A glutamate on one helix of the target, a heavy-metal-associated domain-containing protein from Flavobacteriaceae, gathers a tyrosine, an arginine and a lysine from the starting binder around its charge. The binder, a helical protein of 90 residues, also reaches across the neighboring strands to the loop beyond them. All structures and effects on binding described here are computed, and none has been tested by experiment.

Target sequence: MKAIAKIGNLISNNDKLMILRNLGRIMDIRVIDLEVDTGKLIFLYYSPIALEQVKQELWRIGYPIRHFKFLSTLCPNLQDDSSTETAFA

Starting binder: NDDEENELFFKKFFKYYTKSDSKYIRKKAKKLKKAYKKNKDDEDANFELHLAANYIIEYYKIISGKKPADEEYVKLIEKRIDEKLKKLLQ

Folding the sequences together gives this model.
Amino acid sequence: MKAIAKIGNLISNNDKLMILRNLGRIMDIRVIDLEVDTGKLIFLYYSPIALEQVKQELWRIGYPIRHFKFLSTLCPNLQDDSSTETAFA
Amino acid sequence: NDDEENELFFKKFFKYYTKSDSKYIRKKAKKLKKAYKKNKDDEDANFELHLAANYIIEYYKIISGKKPADEEYVKLIEKRIDEKLKKLLQ
């Protein structure tokens, strides 16, 4: 699943580095992009637990999610991409 | 338009999951529909509504054989569904 989150307090590259370091500890996510200018975090998540961990960690380090949406409007029960399965390295 | 995409997601989600062959999924999806109607204008609740929907989807993937899971993980998913729905319906 792919998501976009609008991140509060993201105004500098130092904020971006802090966010990326802390999110790098979460299993089952992959950060695609973090845009300082727009405050947008674009990421893949492979379980709802990982999605919840992203919210909790960002809140804990002072960069709360203000808005959230899916990039994809696909119904998850339909033609699922095999890359969204439980394939762990 | 972000709000229209979120409304479309939930429209499709409810159309599908409230008519699921699983009694468990039907019941939880109907509760989420009530929670959605109560909270859809609250931006803080938007993320929690998506989380609850994603936990129901995870349960669907497990029972349909698309995602392997042990019993401990299934119990965790069921617990998270109930917790999210209870909080959203308060």
């Amino acid at each position: 699943m792919k998501a976009i989150a609008k991140i509060g307090n993201l105004i500098s590259n130092n904020d971006k580095l802090m966010i990326l370091r802390n999110l790098g500890r979460i299993m089952d996510i992959r950060v695609i992009d973090l845009e300082v200018d727009t405050g947008k975090l674009i990421f893949l998540y492979y379980s709802p637990i990982a999605l919840e961990q992203v919210k909790q960690e960002l809140w804990r380090i002072g960069y709360p999610i203000r808005h959230f949406k899916f990039l994809s409007t696909l119904c998850p029960n339909l033609q699922d991409d095999s890359s969204t399965e439980t394939a762990f390295a | 338009n972000d709000d229209e995409e979120n409304e479309l997601f939930f429209k499709k989600f409810f159309k599908y999951y409230t008519k699921s062959d699983s009694k468990y999924i039907r019941k939880k999806a109907k509760k989420l529909k009530k929670a959605y109607k109560k909270n859809k204008d609250d931006e803080d609740a938007n993320f929690e509504l998506h989380l609850a929907a994603n936990y129901i989807i995870e349960y669907y993937k497990i029972i349909s054989g698309k995602k392997p899971a042990d019993e401990e993980y299934v119990k965790l998913i069921e617990k998270r569904i109930d917790e999210k729905l209870k909080k959203l319906l308060q």

Each mutant is made from the working design, the best binder so far, and is compared with it. Mutations always refer to the binder.

Against the target, the N54Q mutant is predicted to perform on par with the starting design. On binder helix 3, N54 hydrogen-bonds to target Y45 and rests against Y45 and F70. The longer glutamine keeps only the F70 contact, which suggests that the hydrogen bond contributes little.

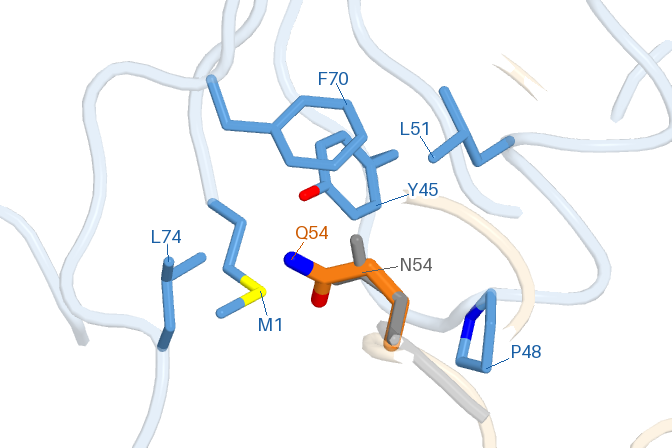
N54Q near target Y45 and F70, with the old side chain in gray, the new one in orange and target residues in blue. Dashes in these pictures mark polar contacts in a single prediction; the text counts only contacts that most of the models share.

The binder bearing K12S and D21K is expected to stick to the target better than the working design. On helix 1, K12 grazes target T73, whereas serine lightly meets T73, L74 and C75. Loop position 21 makes no lasting contact with either side chain. A small residue at 12 may suit the nearby target loop, but the two effects cannot be separated. Both mutations are carried forward.

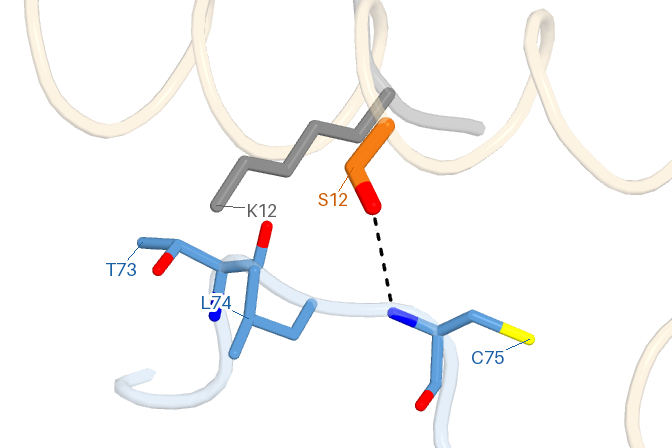
K12S with target T73, L74 and C75.

With S12H and L51Y in place, predicted binding stays level. Histidine only brushes target S72 and L74, while tyrosine keeps the leucine's contacts with target L51 and E52 and adds F68. The binder shifts, losing the hydrogen bond from its N46 to the target F68 backbone and the salt bridge from its E48 to target K55. Gains and losses may cancel.

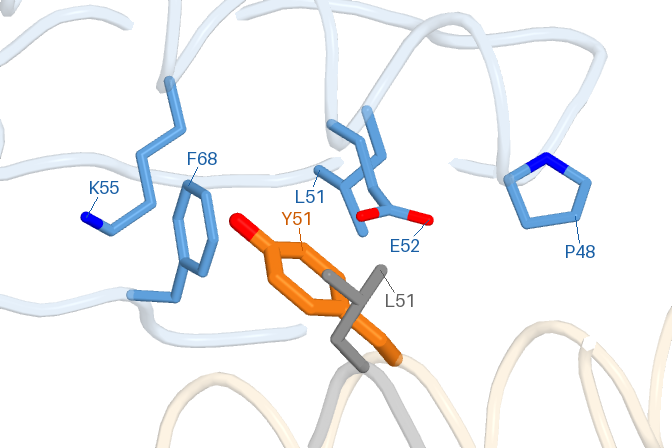
L51Y among target L51, E52, K55 and F68.

For R80Q, computed binding is steady. R80, on helix 4, forms a salt bridge with target E52, which the neutral glutamine hardly reaches. The bridge appears dispensable, perhaps because binder K84 also pairs with that glutamate.

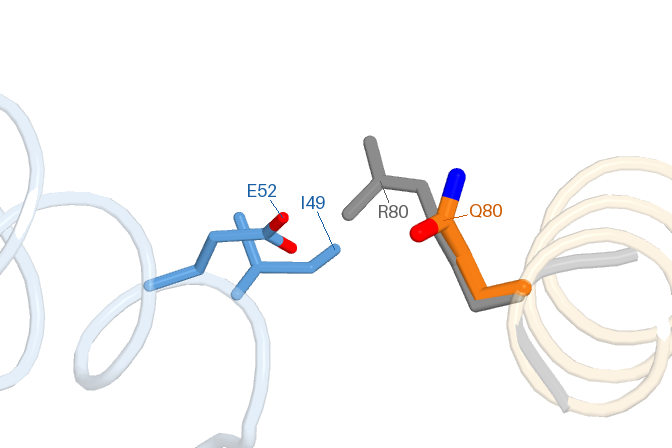
R80Q with target I49 and E52.

The K66H mutant is predicted to match the working design. This binder loop position trades a salt bridge with target D81 for contact with L78, and neither interaction seems preferred.

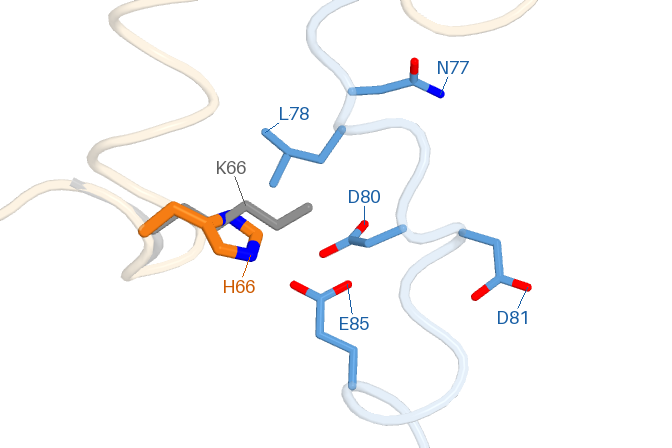
K66H near target L78 and D81.

The binder carrying K61Y is expected to hold the target about as well as the working design. K61, on helix 3, has no persistent partner, and tyrosine only skims target P76, so the ring probably buries little surface.

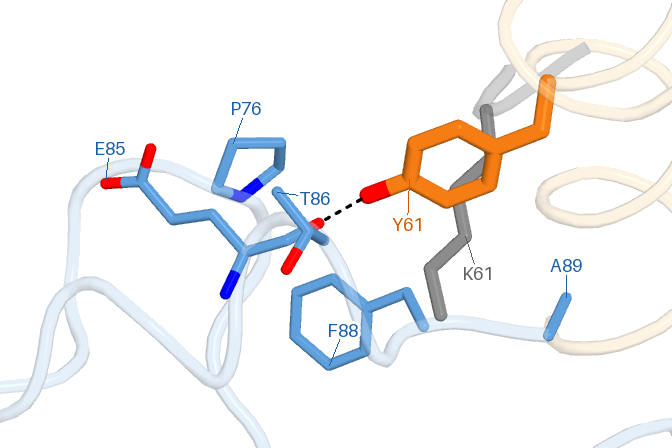
K61Y near target P76 and E85.

With D2P and Y73V together, predicted binding falls. Proline still touches target K69 but cannot form the aspartate's salt bridge, and the bridge from binder E5 to K69 disappears too. On helix 4, the short valine loses the tyrosine's contact with target I49. Either mutation could be responsible, and both are discarded.

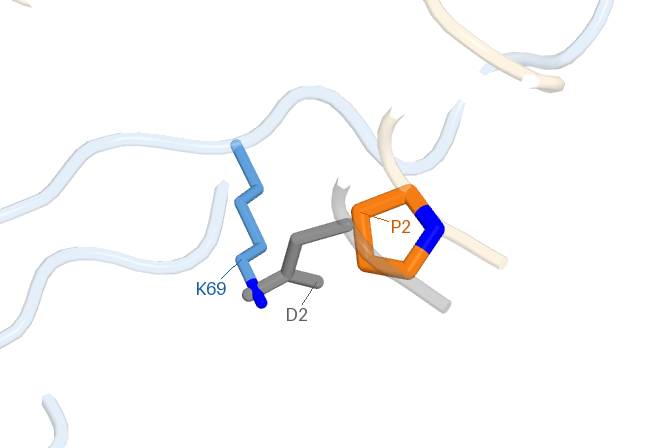
D2P beside target K69.

For Y17L, modeled binding is essentially unchanged. Y17, on helix 1, lies against target C75, whereas leucine finds no regular partner. That contact appears to be worth little.

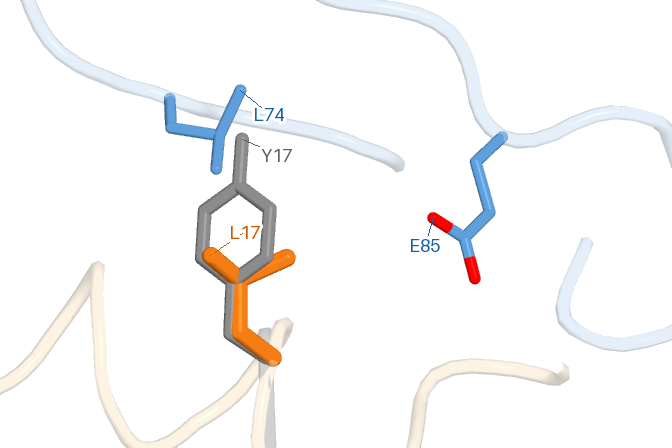
Y17L with target L74 and E85, the old binder overlaid on the new pose.

Against the target, I57W is predicted to perform much like the working design. The helix 3 isoleucine grazes target P76, and tryptophan leans against M1 instead. There is apparently room for a large ring here, but no clear reward.

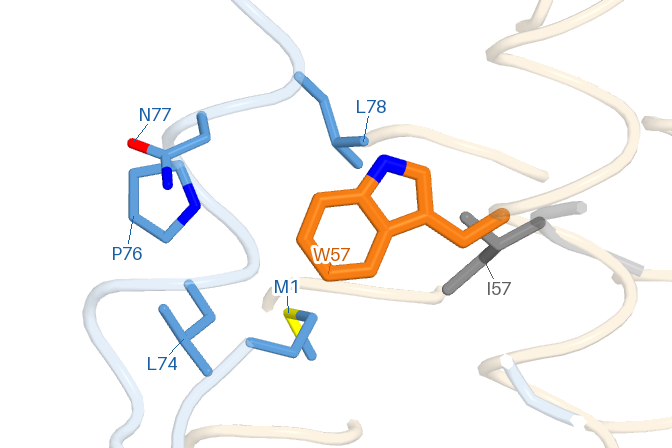
I57W near target M1 and P76.

The binder bearing Y17F is expected to bind as well as the working design. Phenylalanine keeps the ring yet loses the contact with target C75, as leucine does, which supports a minor role for Y17.

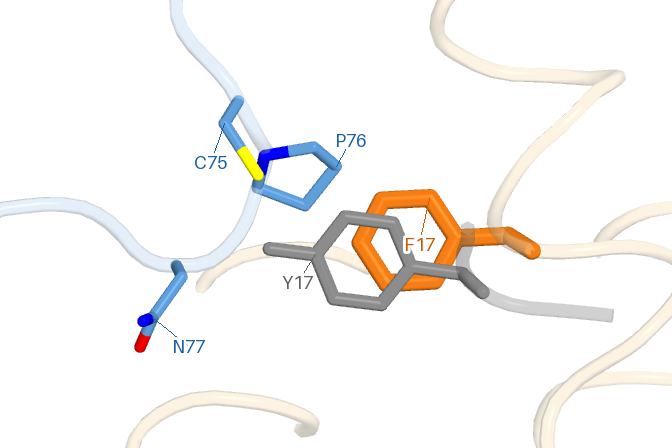
Y17F with target C75, P76 and N77.

With Y60F in place, computed binding holds level. On helix 3, a faint contact with target N77 gives way to an equally faint one with E85. The tyrosine hydroxyl seems to contribute little in this design.

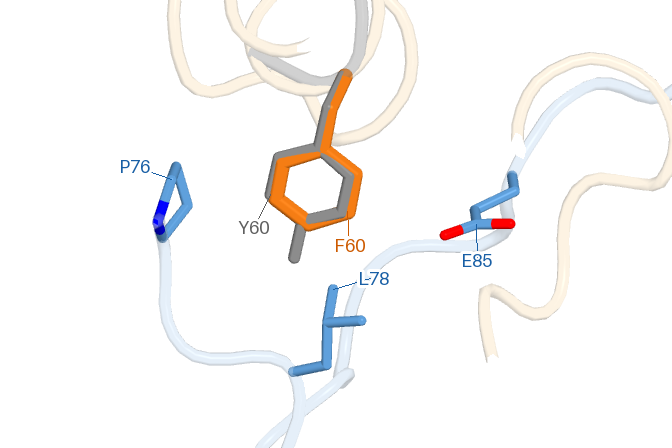
Y60F near target P76, L78 and E85, the old binder overlaid on the new pose.

For Y16N, predicted binding is steady. In the working design, this helix 1 tyrosine only brushes target N77, and asparagine lightly touches P76 and N77. With so little contact to lose, the ring appears replaceable at this stage.

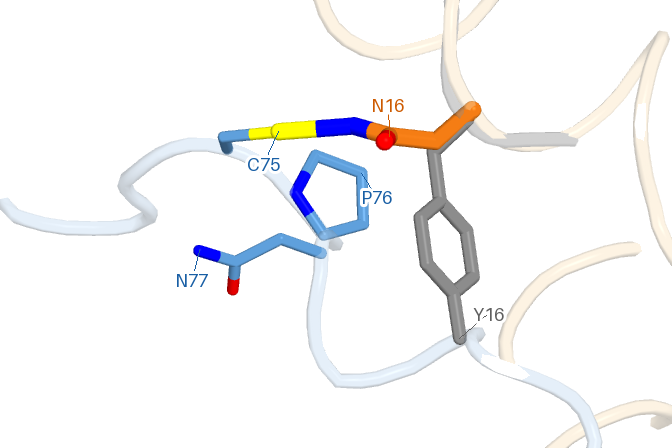
Y16N with target C75, P76 and N77, the old binder overlaid on the new pose.

The mutant combining E58I and K66Y is predicted to perform far worse than the working design. Beforehand, E58 on helix 3 rests against target P48, and K66 pairs with target D81. The mutant cannot be placed on the target reliably, so its contacts offer no explanation. K66H tolerates loss of the same salt bridge, which points to the change at 58 or the bulk of tyrosine at 66, without establishing either. Neither is kept.

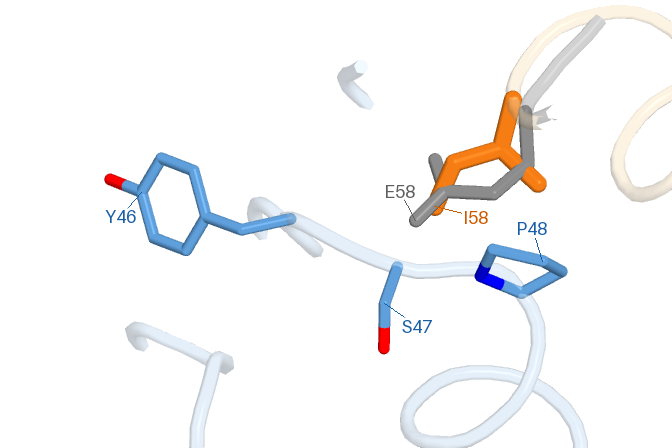
E58I near target Y46, S47 and P48, the mutant overlaid on the earlier design's pose.

The binder carrying E43I is expected to stick about as well as the working design. Glutamate and isoleucine alike only skim target R66 and H67, so the charge at this helix 3 position seems to matter little.

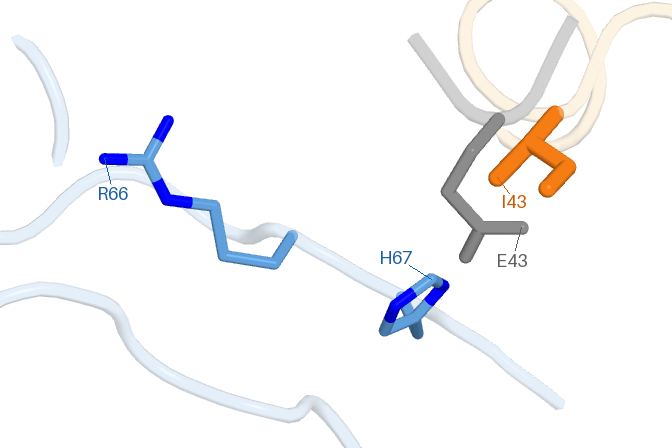
E43I beside target R66 and H67.

With F9W in place, predicted binding rises sharply. In the working design, F9 on helix 1 makes only glancing contact with target F70, S72 and T73. Tryptophan settles against M1, F70, T73, L74 and C75, and its backbone hydrogen-bonds to the backbone of T73. Nearby, binder N6 gains a hydrogen bond to the target F68 backbone and a contact with K69, although binder Y73 leaves target I49. The larger ring probably fills a mostly nonpolar space between strand and loop, securing helix 1 against both. F9W joins the working design.

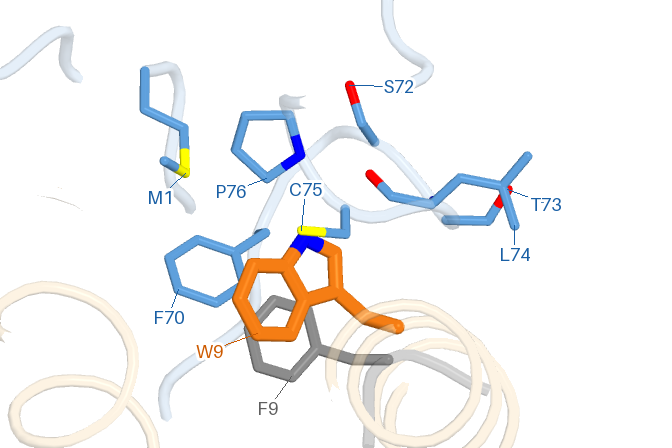
F9W among target M1, F70, T73, L74 and C75.

For S12N with Y16K, computed binding is much lower. In the working design, S12 now lies against target L74 and hydrogen-bonds to the C75 backbone, while asparagine merely grazes L74. At position 16, contact with target N77 is exchanged for contact with D81. The backbone hydrogen bonds made by binder W9 and N6 also vanish, suggesting that the fit of helix 1 is disturbed as a whole. Neither mutation can be singled out, and both are dropped.

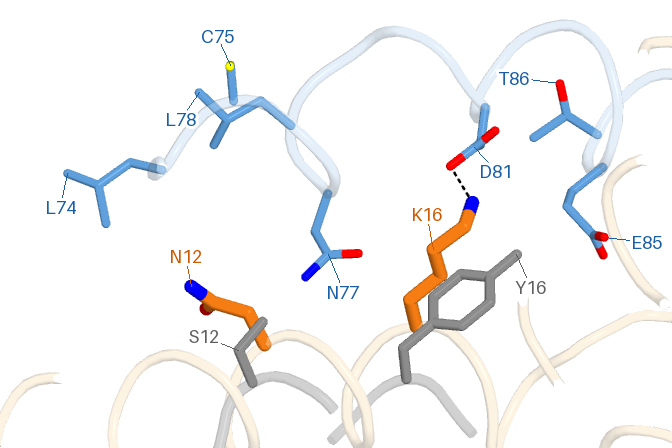
S12N and Y16K near target L74, C75, N77 and D81.

Against the target, the N54A mutant is predicted to outperform the working design. Alanine gives up the hydrogen bond to target Y45 and the contact with F70, but still touches Y45. Elsewhere, binder N6 gains a hydrogen bond to target H67, and binder Y73 returns to target I49. The earlier N54Q also loses the Y45 hydrogen bond without penalty, so a small nonpolar group may simply suit this aromatic surface better than either amide, which is costly to strip of water. N54A is retained.

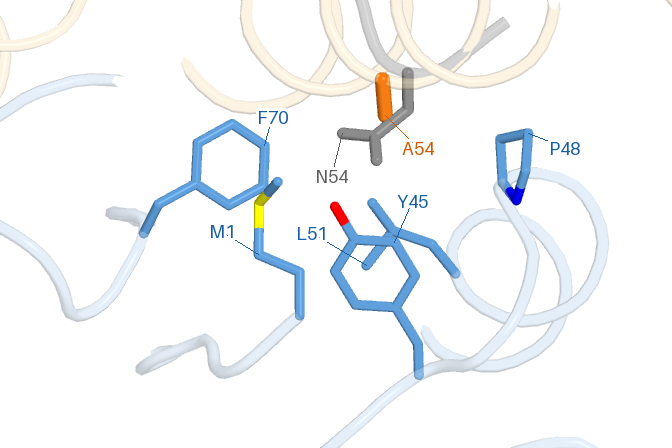
N54A near target Y45, P48, L51 and F70.

The best design overall combines F9W, K12S, D21K and N54A. It is predicted to bind far better than the starting design, with a confidently modeled interface.

Final binder: NDDEENELWFKSFFKYYTKSKSKYIRKKAKKLKKAYKKNKDDEDANFELHLAAAYIIEYYKIISGKKPADEEYVKLIEKRIDEKLKKLLQ

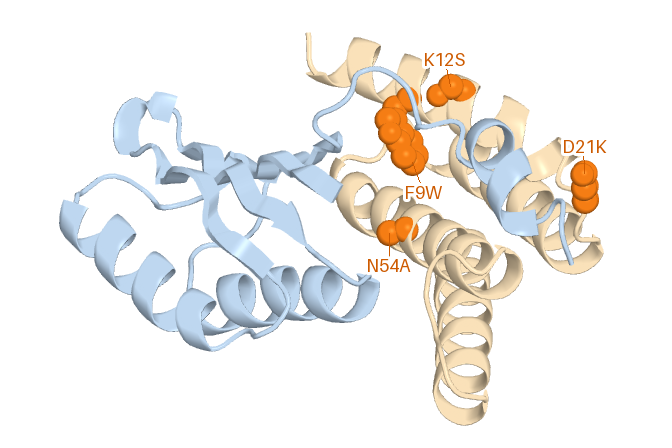
The final complex, with the target in pale blue, the binder in pale orange and side chains that differ from the start as orange spheres.

For this target, the predictions favor a large aromatic side chain at binder position 9, where tryptophan spans target F70 and the T73 to C75 loop, and a small nonpolar one at 54, against target Y45. Serine at 12 fits beside the same loop and bonds to its backbone, although it is never tested alone. On helix 3, binder F47, H50, L51 and Y55 cover the target surface formed by P48, I49, L51, F68 and F70, which appears to suit aromatic and hydrophobic groups. Around this core, acidic binder residues at 2, 5 and 48 meet target K69 and K55, basic ones at 80 and 84 meet target E52, and N6 and N46 bond to the target F68 backbone. These supporting roles rest mainly on modeled contacts, and the charge at 80 appears optional.

The substitutions tried singly at 16, 17, 43, 57, 60, 61 and 66, all before F9W, bring no clear predicted gain, so a new contact at the margin is not enough in itself. The predictions argue against the pairs D2P with Y73V, E58I with K66Y, and S12N with Y16K, and more generally against disturbing the fit of helix 1 along the target's strand and loop.